# Fitting an antibody to ClpS

How does an antibody cover a greasy surface that has charges right beside it? This site on the cyanobacterial Clp protease adapter ClpS mixes methionines and aromatic rings with acidic side chains, which are costly to bury without a polar partner.

Target sequence: MSTSISTIEKPSVSTVRKIAPRYRVLLHNDDFNSMEYVVEALIETVPSLTAPQAIDIMMQTHNTGIGLVIVCEMEHAEFYCEGLKGKGLTSTIEPEE

Starting antibody Fv: VH: EVQLQESGPSLVKPSQTLSLTCSVTGDTSLFLGWSWIRKFPGNKLEYMGYIDLLGDTHYHPSLKSRISITRDTSKNQHYLQLSSVTTEDTATYYCANTSRGYWGEGTLVTVSA VL: DIVLTQSPATLSVTPGDSVSLSCRASQSVRFHLHWYQQKSHESPRLLIKYATTRLSGIPSRFSGSGSGTDFTLSINSVETEDFGMYFCQQVIGNTSTFGGGTKLEIK

The predicted pose of the binder on its target:
Amino acid sequence: MSTSISTIEKPSVSTVRKIAPRYRVLLHNDDFNSMEYVVEALIETVPSLTAPQAIDIMMQTHNTGIGLVIVCEMEHAEFYCEGLKGKGLTSTIEPEE
Amino acid sequence: EVQLQESGPSLVKPSQTLSLTCSVTGDTSLFLGWSWIRKFPGNKLEYMGYIDLLGDTHYHPSLKSRISITRDTSKNQHYLQLSSVTTEDTATYYCANTSRGYWGEGTLVTVSA
Amino acid sequence: DIVLTQSPATLSVTPGDSVSLSCRASQSVRFHLHWYQQKSHESPRLLIKYATTRLSGIPSRFSGSGSGTDFTLSINSVETEDFGMYFCQQVIGNTSTFGGGTKLEIK
Repeated sequence: MSTSISTIEKPSVSTVRKIAPRYRVLLHNDDFNSMEYVVEALIETVPSLTAPQAIDIMMQTHNTGIGLVIVCEMEHAEFYCEGLKGKGLTSTIEPEE
Repeated sequence: EVQLQESGPSLVKPSQTLSLTCSVTGDTSLFLGWSWIRKFPGNKLEYMGYIDLLGDTHYHPSLKSRISITRDTSKNQHYLQLSSVTTEDTATYYCANTSRGYWGEGTLVTVSA
Repeated sequence: DIVLTQSPATLSVTPGDSVSLSCRASQSVRFHLHWYQQKSHESPRLLIKYATTRLSGIPSRFSGSGSGTDFTLSINSVETEDFGMYFCQQVIGNTSTFGGGTKLEIK
């Protein structure tokens, strides 16, 4: 799901490693959205999530106040976060490190 | 193809407790809870309450003192109890998941001396 | 408690007419509103979820619009099977309420 790519190439000794920064996409609990709506919104916004995964994220959010949706590179994290906000959910991103 | 079916007595005397069972068949893995709704004479619907996948209940405030919704997940059954009934509780009772649009056939319960 | 007021109470039309049914909430429910059809001797049938999303199998002549407190169910070119009761339901949070209904009947 989330990726961090480290590219090591040694045609000689000077291969540059590339590590894509990784970001957590977070879902925050709210008083407005039903459990069913949250699950539906997660599946529609983040297509790689299965229904069981979306239910687990919703439950984590309900029980703890914050759920981890996915860890991915910045452009995808921003896209998912804006998609969740567009569906009326509260979402943020943060660096994994 | 999830199916819901209400069962229980069709006639209850005033001051008694109305008890109904909802039996669910089919794959319920995507269903997060179950509701009880009733339709009064005159085509008015009342959402009575809901039990979620954690077993937590959420009741309409006007019924909070008289209603109990419970479940037996091993039987795929959910139960409604409404205490201290009066003739004003005469209605067709439905179990449902309103988010996915699944409703039982409904059962008419008459409260009468 | 959130009160949903549906209007008109009764709407008399000829097949082929286009109609709009109103549902107004006493406080904002954002987009958390469902529309149902109920015909005589049948269980309610969910038409539109979350204000605008038509369920699979529901004819395209049905559409929903609105947000906040003011919602509309539109039926484009009413067909004879469309006559019956229509209800809105607010689904914000953990509880719910229904509107009083609109009866769609033949003129």

Every structure and binding outcome here is a computer prediction rather than a measurement. Antibody residues carry H: or L: for the heavy or light chain and are numbered sequentially along each; unprefixed residues belong to ClpS. Each round starts from the baseline, the best design so far.

## Tyrosine in place of H:Leu30, phenylalanine in place of H:Leu53, proline in place of L:Phe31

The original residues rest against Ala51, Met59, and Tyr37 with Gly88, respectively. Do new rings fit better?

The combination is predicted to be neutral and is dropped. H:Tyr30 adds Pro52 and H:Phe53 adds Met58, but the light chain loses both its packing and its hydrogen bond at Gly88. Gains and losses may cancel.

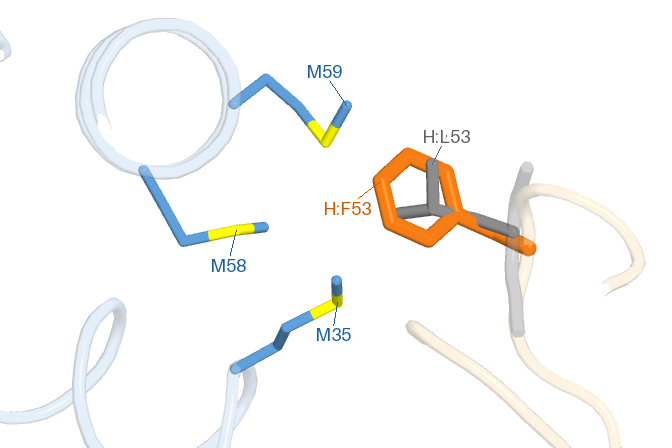
Phenylalanine (new, orange) in place of H:Leu53 (old, gray), with target residues Met35, Met58 and Met59 in blue. The close-ups each come from a single predicted structure, whose polar contacts are dashed; only those that persist from model to model count as bonds in the text.

## Alanine in place of H:Leu54, tyrosine in place of H:His58, lysine in place of H:Arg100

H:Leu54 touches Met59, while the other two lack steady partners. What does replacing them do?

It is predicted to strengthen binding, and all three substitutions join the baseline. H:Lys100 forms a salt bridge with Glu36, H:Tyr58 hydrogen-bonds to His62, and L:Asn94 bonds to the Met35 backbone. These polar pairings plausibly outweigh alanine's reduced contact with Met59.

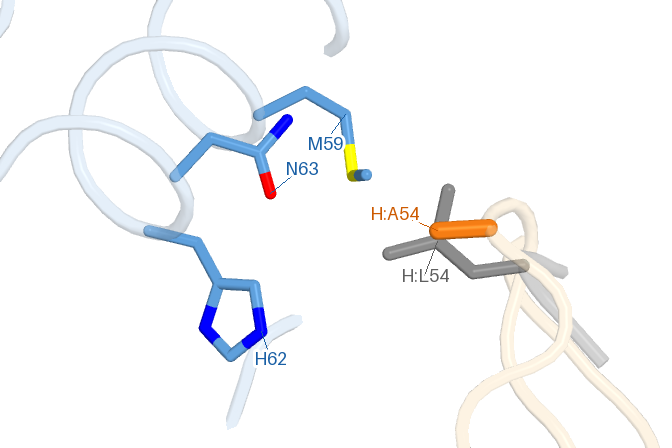
Alanine in place of H:Leu54, near Met59, His62 and Asn63.

## Isoleucine in place of H:Leu53, histidine in place of L:Arg30, glutamine in place of L:Gly93

H:Leu53 meets Met59, L:Arg30 leans on Phe32, and L:Gly93 shares a backbone hydrogen bond with Phe32. Does exchanging them matter?

The design scores level with the baseline, which stays. Those contacts persist, and L:Gln93 adds a bond to the Asp31 backbone, perhaps offset by H:Tyr58 losing its bond to His62.

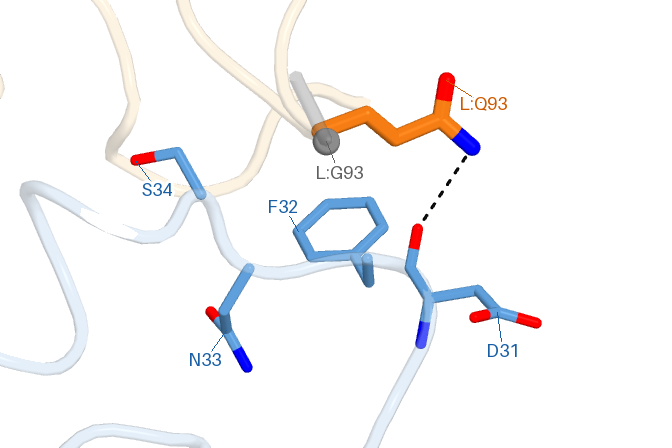
Glutamine in place of L:Gly93, beside Asp31 and Phe32.

## Tyrosine in place of H:Leu30, threonine in place of H:Asp52, leucine in place of H:Tyr58

The outgoing residues contact Ala51, Met35 and His62, respectively. How do their replacements fare?

They are predicted to weaken binding. H:Tyr30 again reaches Pro52, but H:Thr52 only grazes Met35 and H:Leu58 cannot hydrogen-bond to His62. Those losses may outweigh new bonds to Glu36 elsewhere.

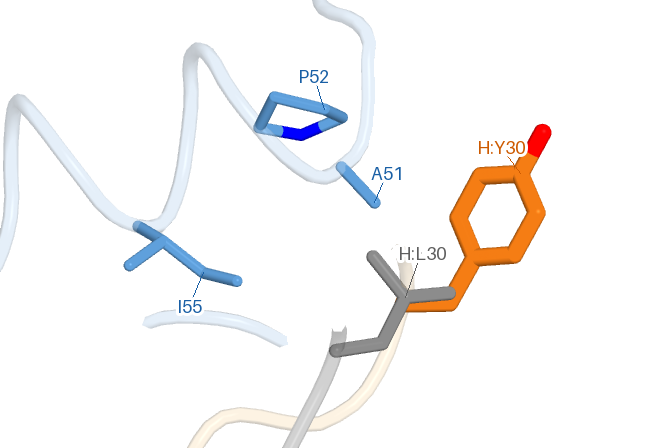
Tyrosine in place of H:Leu30, near Ala51, Pro52 and Ile55.

## Lysine in place of H:Leu30, leucine in place of L:Arg30, tyrosine in place of L:Gly93

H:Leu30 sits against Ala51, and both light-chain residues engage Phe32. What if both patches change together?

The result scores far below the baseline. No reliable bound arrangement emerges, so contacts cannot explain the drop.

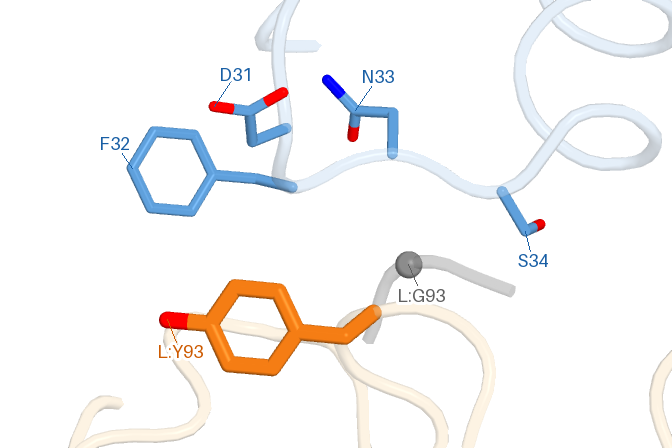
Tyrosine in place of L:Gly93, with Asp31 through Ser34.

## Methionine in place of H:Leu53

Leucine touches Met59 here. How does a longer, unbranched side chain compare?

This lone substitution is predicted to stabilize the complex and is kept. H:Met53 reaches Ile55 as well as Met59, probably because its flexible chain can follow the helix surface.

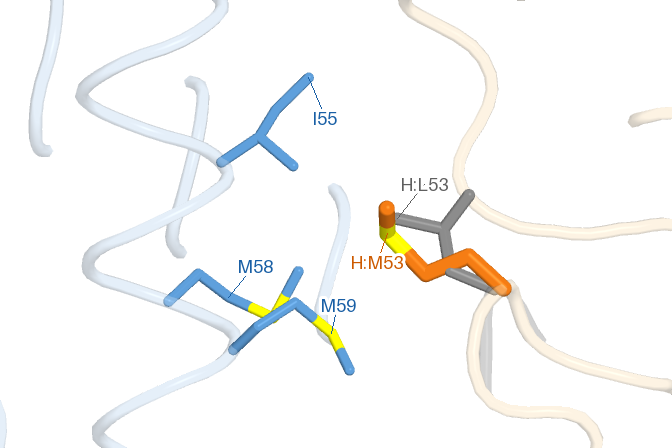
Methionine in place of H:Leu53, beside Ile55, Met58 and Met59.

## Arginine in place of H:Tyr58 and L:Tyr50, serine in place of L:Gly93

H:Tyr58 now only brushes His62. L:Tyr50 lies against Tyr37 and Glu40 and bonds to the Tyr37 backbone, while L:Gly93 bonds to Phe32. Does extra positive charge suit this acidic site?

The set is predicted to be strongly deleterious. Both hydrogen bonds disappear, along with the H:Lys100 salt bridge. Neither arginine finds an acidic partner, so the added charge apparently offers little compensation.

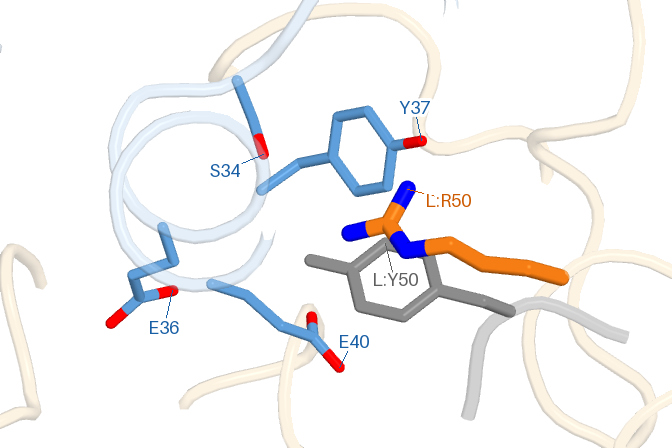
Arginine in place of L:Tyr50, near Glu36, Tyr37 and Glu40.

## Asparagine in place of H:Ser29, valine in place of L:Ile92, aspartate in place of L:Gly93

H:Ser29 skims Ile55, and the light-chain pair holds Phe32. What follows from these small changes?

They are predicted to destabilize the complex. The Phe32 contacts survive, but L:Asp93 lies against Asp31, where like charges may repel. L:Tyr50 also loses its hydrogen bond.

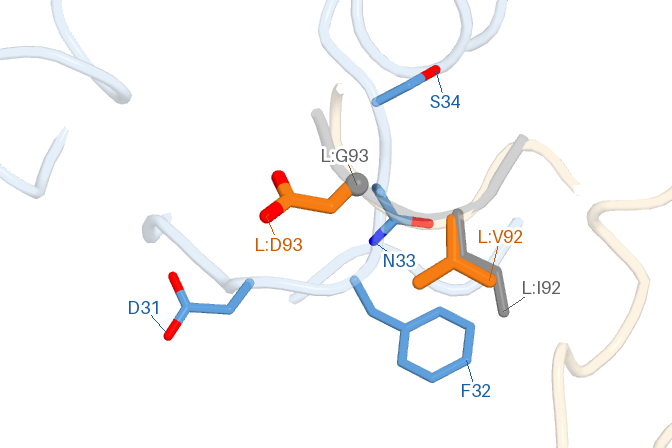
Aspartate in place of L:Gly93 and valine in place of L:Ile92, beside Asp31 and Phe32.

## Glutamate in place of H:Asp56, asparagine in place of L:Phe31, valine in place of L:Ile92

H:Asp56 grazes His62, L:Phe31 meets Tyr37, and L:Ile92 meets Phe32. What does shedding hydrophobic bulk do?

The trio is predicted to be beneficial and enters the baseline. L:Val92 retains Phe32 and L:His32 settles against Asn33, but L:Asn31 scarcely reaches Tyr37 and H:Glu56 has no steady partner. These contacts do not readily explain the gain.

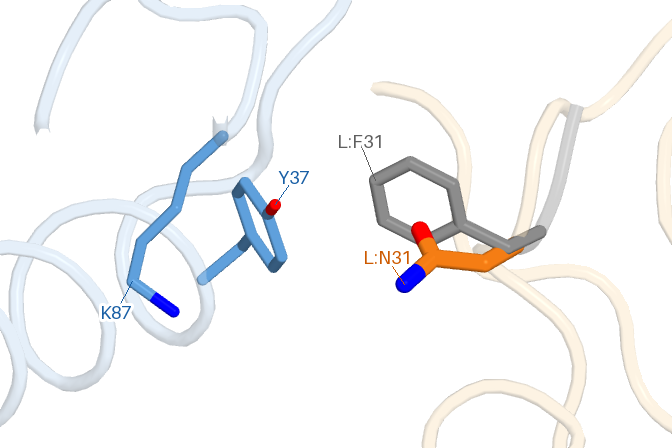
Asparagine in place of L:Phe31, with Tyr37 and Lys87.

## Phenylalanine in place of H:Met53, alanine in place of L:Val91, tyrosine in place of L:Asn94

H:Met53 spans Ile55 and Met59, L:Val91 brushes Ser34, and L:Asn94 bonds to the Met35 backbone. Is there room for more aromatic rings?

This version is predicted to weaken binding sharply. Both rings reach Met35, and L:Tyr94 bonds to His62, yet H:Leu30 leaves Ala51 and the H:Lys100 salt bridge breaks. The combined bulk may shift the antibody.

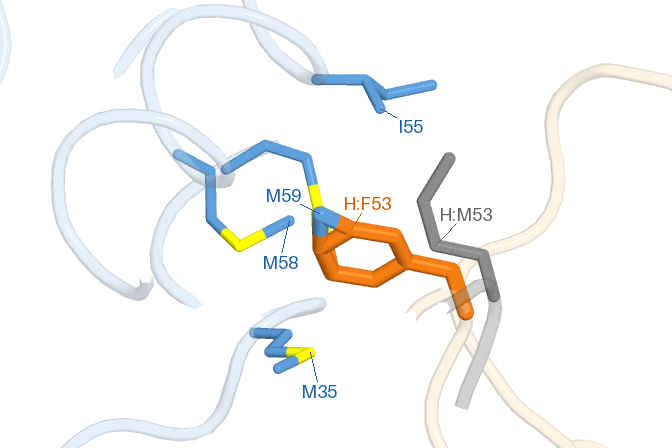
Phenylalanine in place of H:Met53, among Met35, Ile55, Met58 and Met59.

## Threonine in place of H:Ser29 and L:Val92, glycine in place of H:Asp52

H:Ser29 hardly reaches Ile55, whereas L:Val92 rests on Phe32 and H:Asp52 on Met35. How does the interface respond?

The changes are predicted to be very harmful. L:Thr92 keeps Phe32, but neither new heavy-chain residue holds the target, and H:Lys100 loses its salt bridge. Glycine may loosen its loop, although no substitution is tested alone.

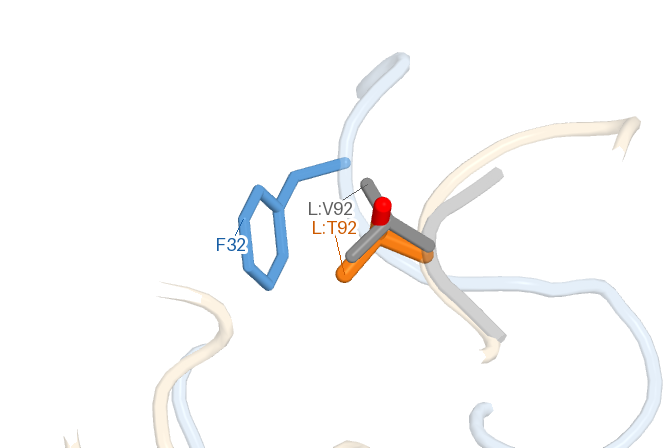
Threonine in place of L:Val92, beside Phe32.

## Leucine in place of H:Met53, lysine in place of L:Asn31, glutamate in place of L:Thr52

H:Met53 covers Ile55 and Met59, L:Asn31 skims Tyr37, and L:Thr52 has no steady contact. What happens when leucine returns alongside two charges?

Predicted binding is essentially unchanged, and the baseline stands. H:Leu53 gives up Ile55, and neither charge engages the target. Methionine's earlier advantage may depend on context or be masked here.

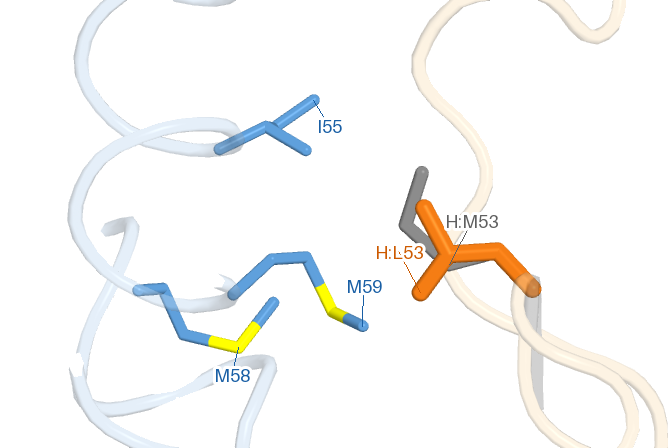
Leucine in place of H:Met53, near Ile55, Met58 and Met59.

## Lysine in place of H:Leu32, leucine in place of L:Lys49, arginine in place of L:Tyr50

H:Leu32 nestles among Met35, Glu36, Ile55 and Met58. L:Lys49 pairs with Glu40, and L:Tyr50 bonds to Tyr37. Can the positive charges be rearranged?

This arrangement is predicted to destabilize the complex severely. H:Lys32 gains a salt bridge to Glu36 but gives up leucine's packing, while the Glu40 pairing and Tyr37 hydrogen bond vanish. The new bridge probably cannot repay those losses.

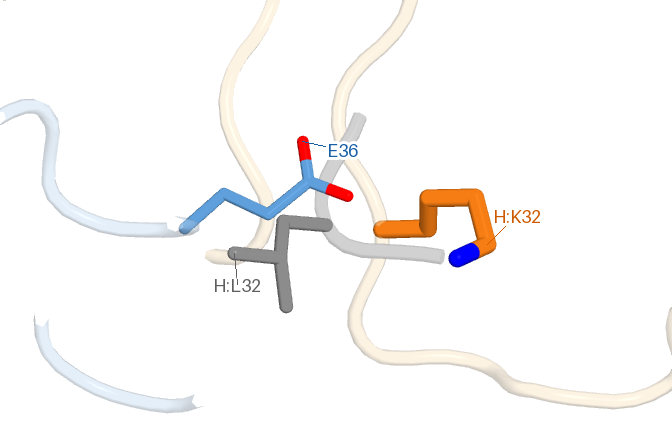
Lysine in place of H:Leu32 near Glu36, with the old binder overlaid on the new pose.

## Tryptophan in place of L:Tyr50

The tyrosine lies against Tyr37 and bonds to its backbone. Does a larger ring change things?

Tryptophan is predicted to be harmless but is not adopted. It covers Glu36, Tyr37 and Glu40 and hydrogen-bonds to Glu40 instead, apparently an even trade.

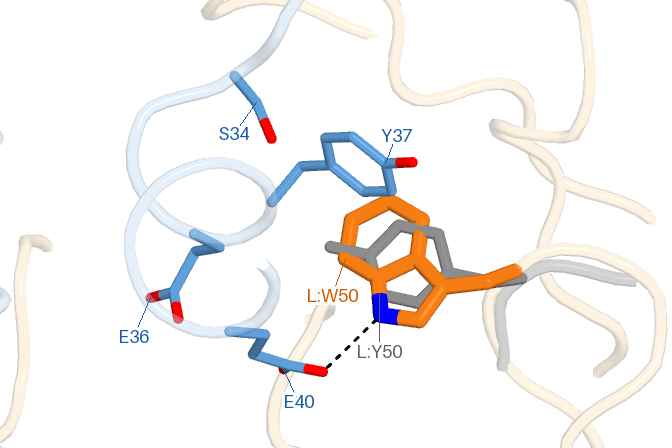
Tryptophan in place of L:Tyr50, with Glu36, Tyr37 and Glu40.

## Leucine in place of L:Gly93

Glycine holds Phe32 backbone to backbone. What does a hydrophobic side chain add?

The design scores about the same, so glycine stays. L:Leu93 preserves the bond and touches Asp31 and Phe32, suggesting that extra packing here is worth little.

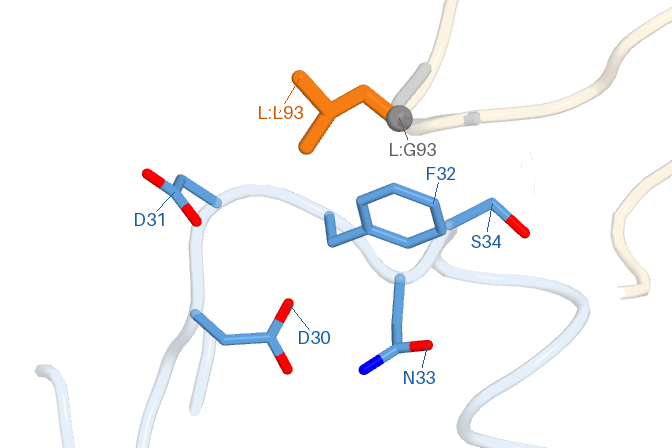
Leucine in place of L:Gly93, alongside Asp30 through Ser34.

## Isoleucine in place of H:Leu30, serine in place of H:Tyr58, phenylalanine in place of H:Asn97

H:Leu30 now covers Ala51, Pro52 and Ile55, H:Tyr58 brushes Met35 and His62, and H:Asn97 hydrogen-bonds to Glu36. Do different shapes serve as well?

The variant scores below the baseline. H:Ile30 and H:Ser58 make no lasting contact, and H:Phe97 presses on Glu36, which loses both that hydrogen bond and its salt bridge. Covering an acid while removing its partners is probably costly.

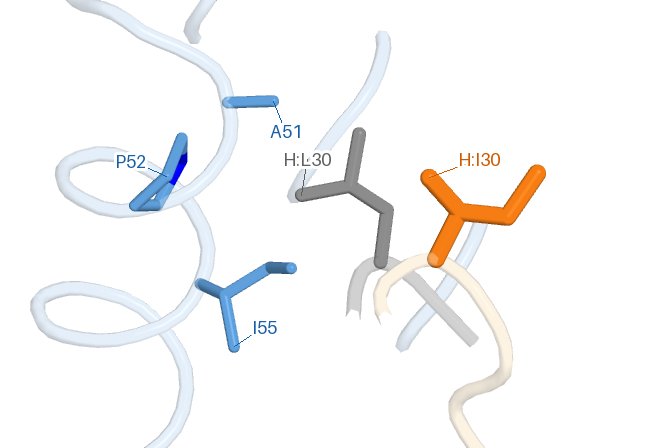
Isoleucine in place of H:Leu30, near Ala51, Pro52 and Ile55.

## The resulting antibody

The best design comes from round nine and scores far above the start. It carries H:Met53, H:Ala54, H:Glu56, H:Tyr58, H:Lys100, L:Asn31 and L:Val92.

Final sequence: VH: EVQLQESGPSLVKPSQTLSLTCSVTGDTSLFLGWSWIRKFPGNKLEYMGYIDMAGETYYHPSLKSRISITRDTSKNQHYLQLSSVTTEDTATYYCANTSKGYWGEGTLVTVSA VL: DIVLTQSPATLSVTPGDSVSLSCRASQSVRNHLHWYQQKSHESPRLLIKYATTRLSGIPSRFSGSGSGTDFTLSINSVETEDFGMYFCQQVVGNTSTFGGGTKLEIK

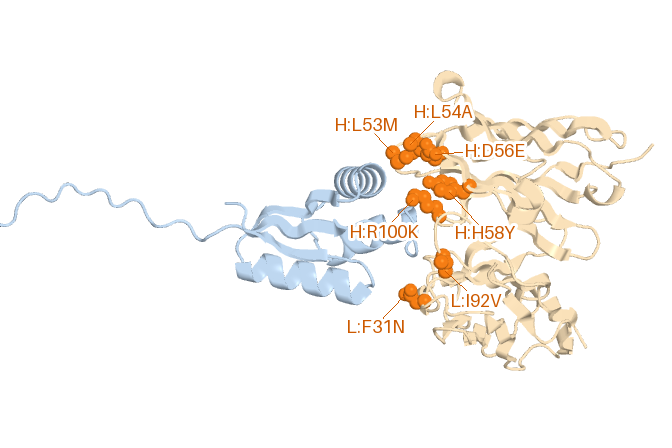
The final complex, with ClpS pale blue, the antibody pale orange and substituted side chains as orange spheres.

## What ClpS wants from a binder

The predictions favor nonpolar, nonaromatic side chains along the target's Ala51 to Met59 stretch: H:Leu30, H:Leu32 and H:Met53. Only that methionine shows a predicted benefit in isolation.

At the acids, they favor polar partners: H:Lys100 and H:Asn97 for Glu36, and L:Lys49 for Glu40. Around Tyr37 they favor an aromatic residue at L:50, either tyrosine or tryptophan. Nearby, L:Arg30, L:His32 and L:Val92 surround Phe32, while L:Gly93 and L:Asn94 hydrogen-bond to the target backbone.

The cautions are less certain because they come from combined substitutions. The predictions argue against lysine in the hydrophobic patch, arginine at L:50, an acid beside Asp31 and replacing H:Asp52 where it meets Met35. Most consistently, they disfavor designs that lose the salt bridge between H:Lys100 and Glu36, even when new contacts appear elsewhere.